The target is a tail fiber assembly protein from Enterobacterales. The site in question is a mostly helical surface, where small and hydrophobic side chains lie among acidic ones, with a loop near the end of the chain alongside.

Target sequence: MKYCALNNGFYRDTTPDDKIPGNVVHISDDEGKRILDSQINGRIQPGDDGFPVLVPYPELTKDERQERAEQKRRSLKSVADTEIEWRQYAVERGKATEEEAAALIAWQDYRLDLMRVDTSKPVWPTPPGEQAS

The binder is a 118-residue nanobody, numbered sequentially along its chain.

Starting design: QVQLQESGGGLVQPGGSLRLSCIASGRDFDKLAVGWFRQVPGKERTFVSGINKSGIITYYVNSVKGRFTISRDRAKNTVYLQMNSLKPEDTAVYYCAAIAKGGKADYWGQGTQVTVSS

Folding the sequences together gives this model.
């Protein structure tokens, strides 16, 4: 397998060098697969020697983790609000099925649990699922 | 794993009151929401009132708002439906149901008859 540092590109050994925008280094297929399979843990970028290296993503700060948790809570609340609103309308008018009424109460409990999540140490409630009968 | 039994039904005159109880046996009833439903013969069972697991949030069909009050006593594993200003159209079998986190009424009592008649 060939690697081009200029464009952070991986190529087959059979790819002609005149089709590659810069100088290449050769890596084993096993090493190339290892690096490519590890991308969930970091970014692939050129090292000083022109070989690919995996650089870990920066750790989030405490404030950044909390802000992302607050964003998640807002998104989950928006879904819960939608599921509650139309069911509550049907329930109040006596037009809800048993399943719709039960689901309303479960979504309200989910939303309440969601709003009580400590976003500095989040433990997310499970929403009422589509697998629920 | 949760078994429910309703009580407190009976015959009452229009304008009268009854208090229904839903008594649970089994684990974790205090972690389940509860709904009251009623059924008139030949019709589907319909929602009346509900209470969330903490007791903070209550739900009513419009036809019973201001007349019925749902409450729970977590220490006694019991949910109550106080029914005031009863009308002939409130005549039904009343069921309590415990509602799992998945949003399904998985556990039902056997029902208690409420009859409102002159």
């Amino acid at each position: 397998m060939k690697y081009c540092a200029l464009n952070n590109g991986f190529y087959r050994d059979t790819t002609p060098d005149d089709k590659i925008p810069g100088n290449v280094v050769h890596i084993s297929d096993d090493e190339g697969k290892r690096i490519l399979d590890s991308q969930i843990n970091g970014r692939i970028q050129p090292g000083d020697d022109g070989f690919p290296v995996l650089v870990p993503y920066p750790e989030l700060t405490k404030d950044e983790r909390q802000e992302r948790a607050e964003q998640k809570r807002r998104s989950l609340k928006s879904v819960a609000d939608t599921e509650i609103e139309w069911r509550q309308y049907a329930v109040e008018r006596g037009k809800a099925t048993e399943e719709e009424a039960a689901a309303l109460i479960a979504w309200q409990d989910y939303r309440l649990d969601l709003m009580r999540v400590d976003t500095s140490k989040p433990v997310w409630p499970t929403p009422p699922g589509e697998q629920a009968s | 794993q949760v078994q429910l039994q309703e009580s407190g039904g009976g015959l009452v005159q229009p304008g009268g009151s009854l208090r229904l109880s839903c008594i649970a046996s089994g684990r974790d009833f205090d972690k389940l929401a509860v709904g009251w439903f009623r059924q008139v013969p030949g019709k589907e069972r319909t929602f009346v009132s509900g209470i969330n697991k903490s007791g903070i949030i209550t739900y009513y069909v419009n036809s019973v708002k201001g007349r019925f009050t749902i409450s729970r006593d977590r220490a006694k594993n019991t949910v109550y439906l106080q029914m005031n200003s009863l009308k002939p159209e409130d005549t039904a079998v009343y069921y309590c149901a415990a509602i799992a986190k998945g949003g399904k009424a998985d556990y039902w009592g056997q029902g208690t008859q409420v009859t409102v008649s002159s």

None of these binders has been made or tested, so every structure and outcome is a prediction. Each round edits the working design, the best one so far.

## Round 1: position 105

A105L, in CDR3, is predicted to be advantageous. The binder's alanine only grazes target A102, whereas leucine rests against both A102 and E98. The longer hydrophobic side chain probably covers this stretch of helix better, outweighing the loss of binder F37's contact with target A101 and binder G103's backbone hydrogen bond to target A103. L105 joins the working design.

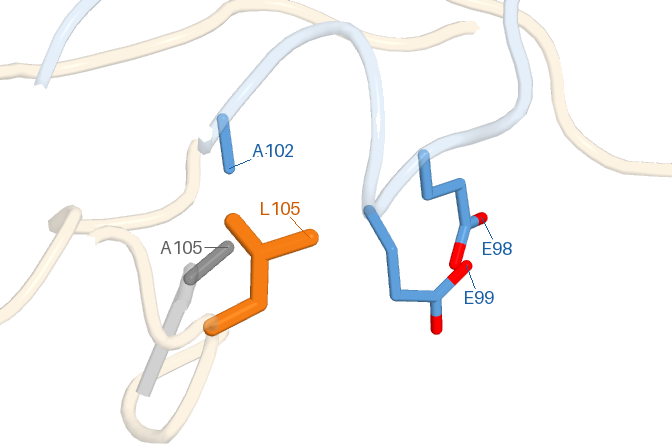
A105L near target E98, E99 and A102, with the old side chain gray, the new one orange and target residues blue. Dashes in these pictures mark polar contacts in a single prediction; a bond that most other predictions lack is treated as absent in the text.

## Round 2: positions 53, 57 and 105

With K53Q and I57V in CDR2 and L105V in CDR3, computed binding goes down. Glutamine gives up the lysine's salt bridge to target D113, and position 57 trades a faint touch on target Q108 for one on L112. Valine at 105 loses target E98 and hardly reaches A102, although the contacts lost in round 1 return. Both the missing charge and the shorter reach are plausible causes.

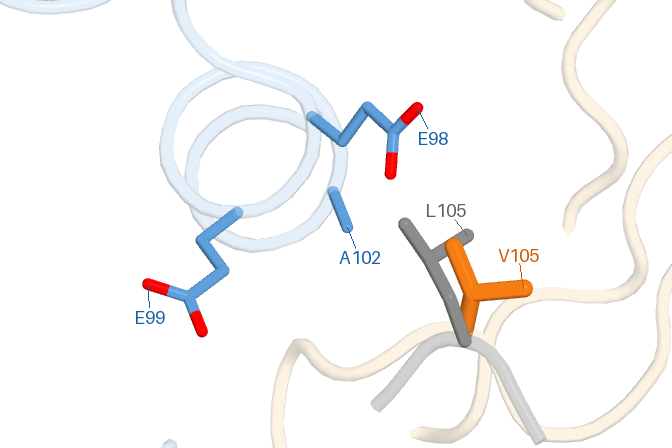
L105V beside target E98, E99 and A102.

## Round 3: positions 52, 59 and 103

N52L and Y59F in CDR2, together with G103S in CDR3, are expected to reduce affinity. Leucine adds contact with target I105 and Q108 but cannot keep the asparagine's hydrogen bond to target D109. Phenylalanine retains the tyrosine's neighbors, and serine settles against target A103. Taking a polar partner from an aspartate could be costly, though this round cannot separate the edits.

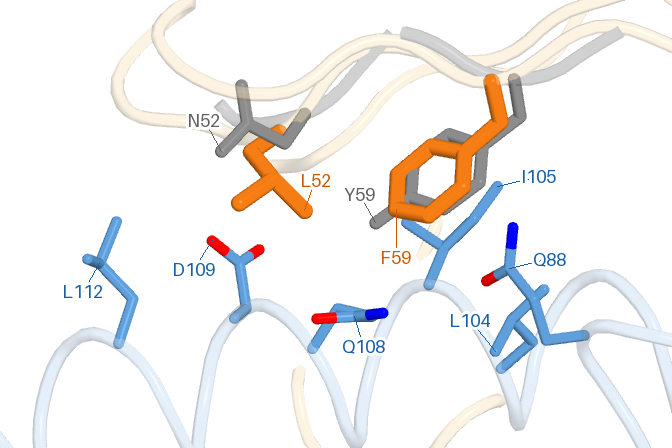
Y59F and N52L among target Q88, L104, I105, Q108, D109 and L112.

## Round 4: position 33

A33F, in CDR1, is predicted to be severely damaging. Alanine sits lightly by target I105 and D109, while phenylalanine presses on both and on A106. Binder K53 also gains a salt bridge to D109. More contact need not mean a better fit: a rigid ring may be too bulky here, or a poor neighbor for the acid.

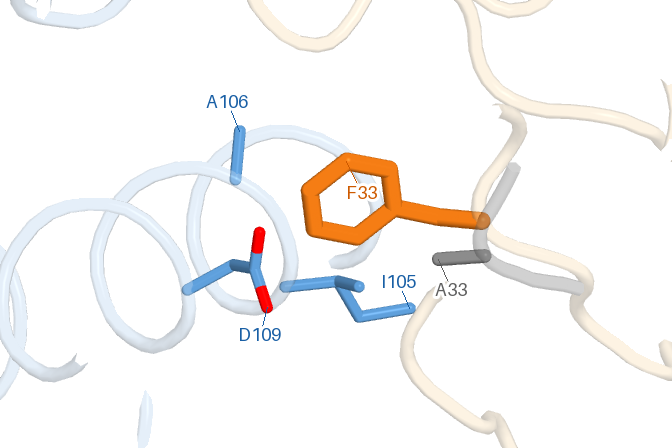
A33F next to target I105, A106 and D109.

## Round 5: position 59

For Y59F alone, the predicted effect is positive. Both rings lie against target L104, I105 and Q108, so the contacts do not explain the gain. Possibly this largely hydrophobic patch offers the tyrosine hydroxyl too little in return for shedding water. F59 is carried forward, and the loss in round 3 now points toward N52L, G103S or both.

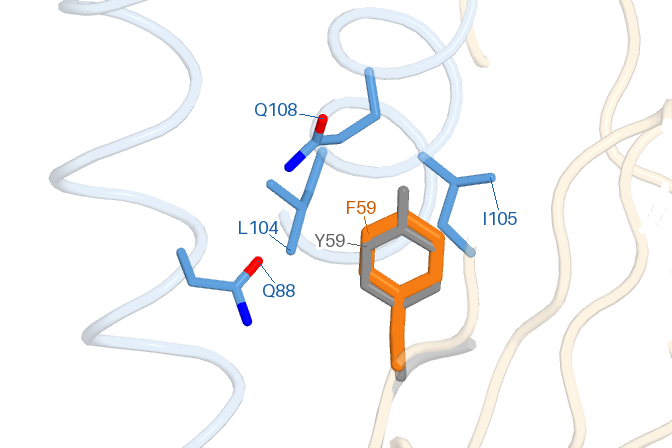
Y59F with target Q88, L104, I105 and Q108.

## Round 6: position 54

S54T, in CDR2, is predicted to be tolerated, with no real gain. Serine and threonine both just brush target L112, so the extra methyl group seems to find little to do. S54 stays.

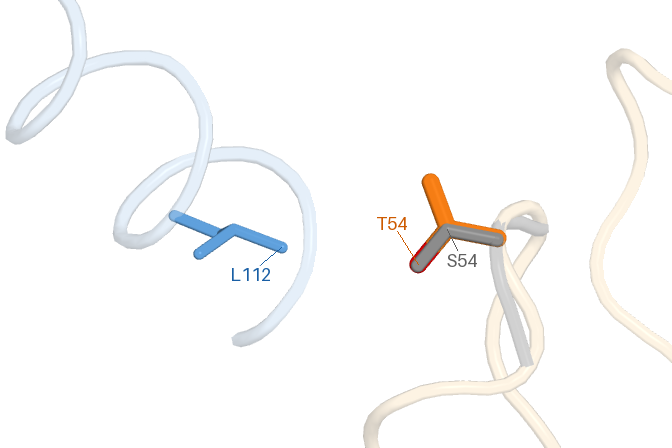
S54T near target L112.

## Round 7: position 99

Computed binding goes down sharply with I99Y in CDR3. Isoleucine nestles against target A102 and I105, whereas tyrosine keeps A102 but swaps I105 for A106. New contacts from binder A33 to target I105 and binder I57 to target L112 do not compensate. A compact aliphatic side chain likely fits this spot better than a long ring with a polar tip.

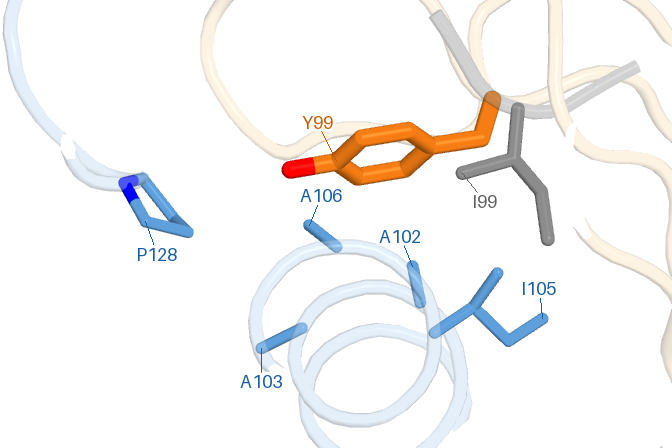
I99Y among target A102, A103, I105, A106 and P128.

## Round 8: position 105

L105I leaves computed binding about level. The binder's isoleucine covers target E98 and A102 just as leucine does, suggesting that reach matters more than branching. A backbone hydrogen bond also appears between binder G102 and target G129, without evident benefit. The working design keeps L105.

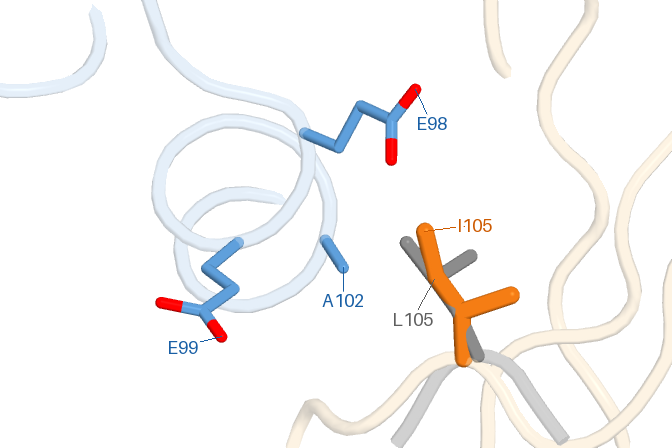
L105I beside target E98, E99 and A102.

## Round 9: positions 54, 59 and 99

The combination of S54L and F59M in CDR2 with I99L in CDR3 is inferior by the score. Leucine at 54 only skims target L112 and R116. Binder M59 and L99 keep their predecessors' partners, and binder I57 gains target L112. The contacts show no clear cause, and no single edit can be blamed.

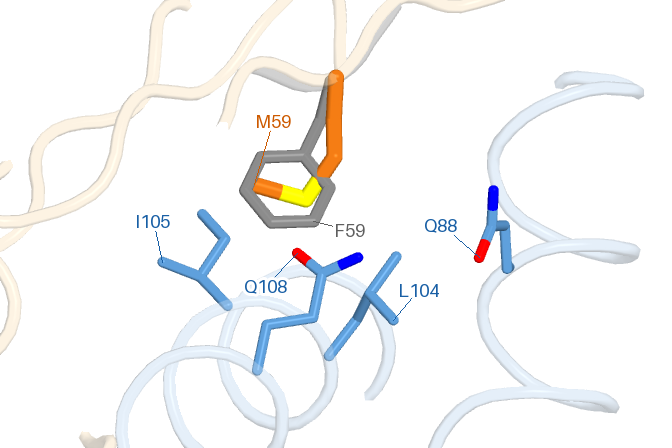
F59M with target Q88, L104, I105 and Q108.

## Round 10: position 54

The predicted effect of S54G is neutral. Removing the side chain ends the faint contact with target L112 at no apparent cost, which suggests that this position is peripheral. Serine is retained.

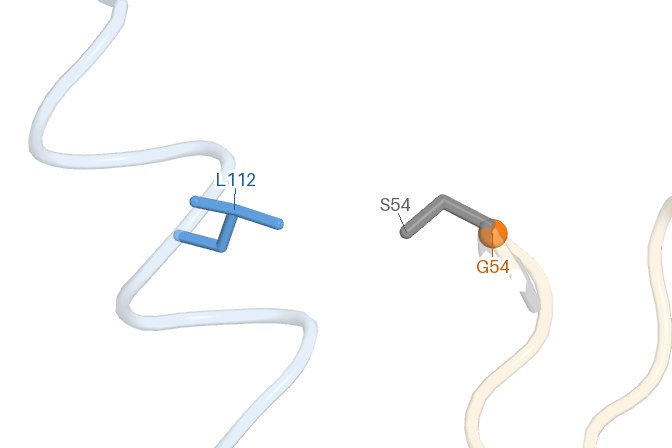
S54G near target L112.

## Round 11: position 59

F59L is expected to leave affinity essentially unchanged. Leucine meets the same target residues, L104, I105 and Q108, so the patch appears to want hydrophobic bulk without requiring a ring. F59 remains in the working design.

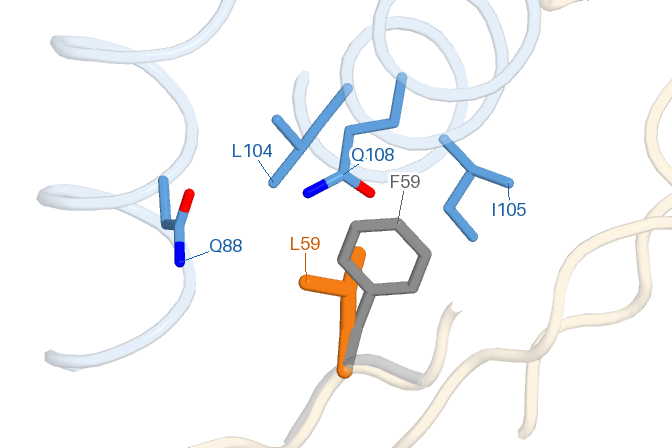
F59L with target Q88, L104, I105 and Q108.

## Round 12: positions 54, 57 and 103

Together, S54W and I57L in CDR2 and G103F in CDR3 have a negative predicted effect. Tryptophan makes only glancing contact with target D109 and D113. Leucine at 57 adds target L112 to Q108, and binder K53 again bridges to D109. Where glycine barely meets the helix, phenylalanine spreads across target E99, A102, A103, P128 and G129. Either large ring might be awkward to accommodate, but neither is tried alone.

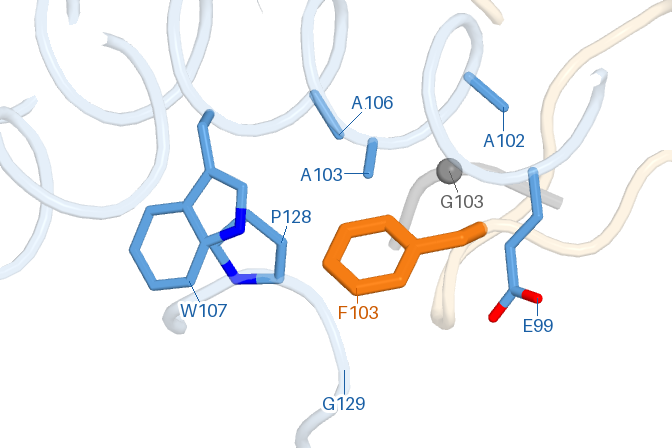
G103F among target E99, A102, A103, A106, W107, P128 and G129.

## Round 13: position 103

G103D is expected to reduce affinity. Glycine passes lightly over target A102, A103 and A106, while aspartate pushes against A103 and P128, neither of which can pair with its charge. Serine and phenylalanine here also belonged to losing designs, so CDR3 may need the small size or flexibility of glycine.

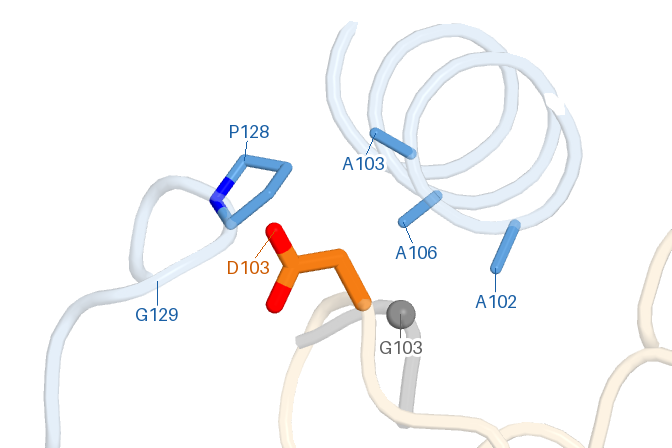
G103D near target A102, A103, A106, P128 and G129.

## Round 14: positions 33, 57 and 102

A33S in CDR1, I57L in CDR2 and G102S in CDR3 are jointly predicted to be advantageous. Binder S33 stays in light contact with target I105 and D109. L57 reaches target L112 as well as Q108, and binder I56 now meets L112 too. Binder S102 forms a backbone hydrogen bond with target G129, and K53 gains the salt bridge to D109.

Better coverage of L112 and a steadier CDR3 could both help. However, similar contacts arose earlier without a gain, and credit cannot go to any one edit. All three enter the working design.

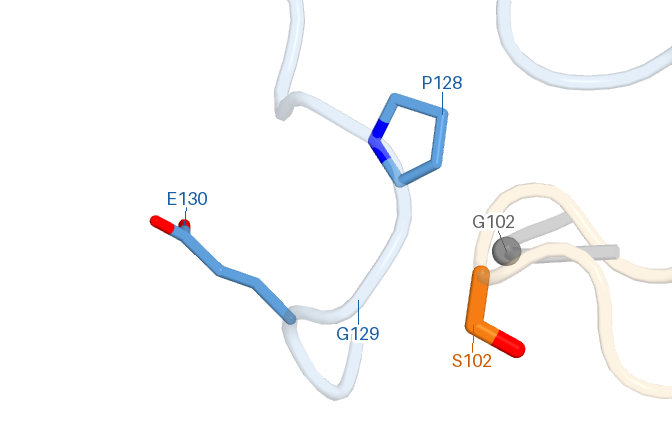
G102S alongside target P128, G129 and E130.

## Round 15: position 33

S33Q is predicted to be tolerated, but no better. Glutamine makes fuller contact with target I105 and D109 than serine does. Being flexible and polar, it may adapt where phenylalanine could not. S33 is kept.

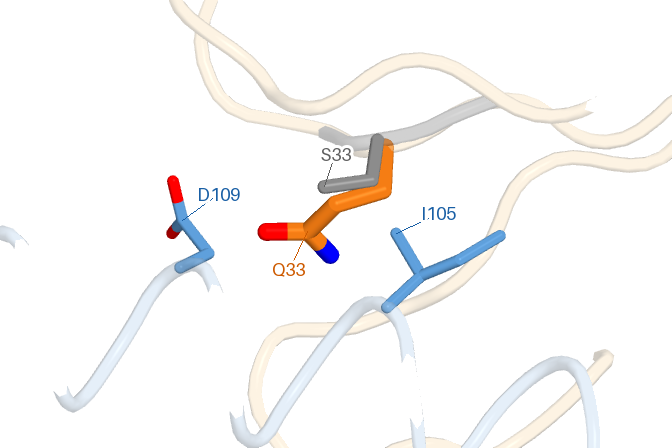
S33Q next to target I105 and D109.

## What the predictions favor

The best design comes from round 14 and carries A33S, I57L, Y59F, G102S and A105L. It is far superior to the start by the score, and its interface is predicted with confidence.

Final design: QVQLQESGGGLVQPGGSLRLSCIASGRDFDKLSVGWFRQVPGKERTFVSGINKSGILTFYVNSVKGRFTISRDRAKNTVYLQMNSLKPEDTAVYYCAAIAKSGKLDYWGQGTQVTVSS

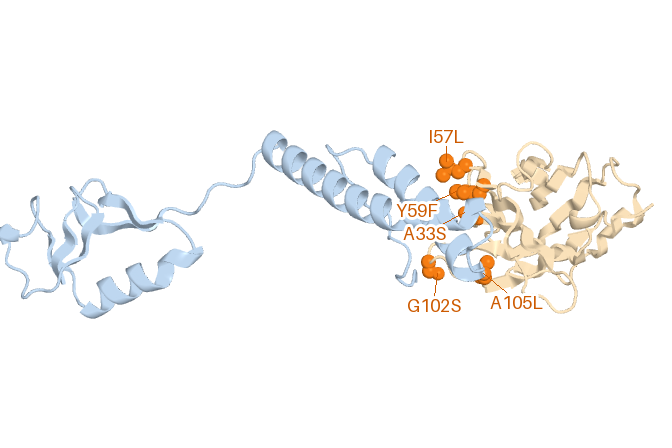
The final complex, with the target pale blue, the binder pale orange and side chains that differ from the start as orange spheres.

The predictions favor moderately sized hydrophobic side chains along the target's helical face. Binder position 105 does well with leucine or isoleucine over target E98 and A102. Position 59 suits phenylalanine or leucine against target L104, I105 and Q108, and position 99 suits isoleucine against target A102 and I105. Binder I56 and L57 cover target L112, while S102 links to the target's loop through its backbone.

The target's acids are met by polar or positive partners: binder N52 and K53 at D109, with K53 also reaching D113. The framework, never edited here, contributes R45, F37 and W108 at target E98, N62 and K65 at target E92, and F47 against target V91, A101 and I105.

Binder position 54 accepts glycine, serine or threonine, and position 33 does equally well with serine or glutamine. The predictions argue against phenylalanine at 33, tyrosine at 99 and aspartate at 103, where glycine remains the safest choice. More tentatively, they discourage removing the polar partners of the target's aspartates. Extra contact alone is a poor guide, since even severely disfavored edits add some.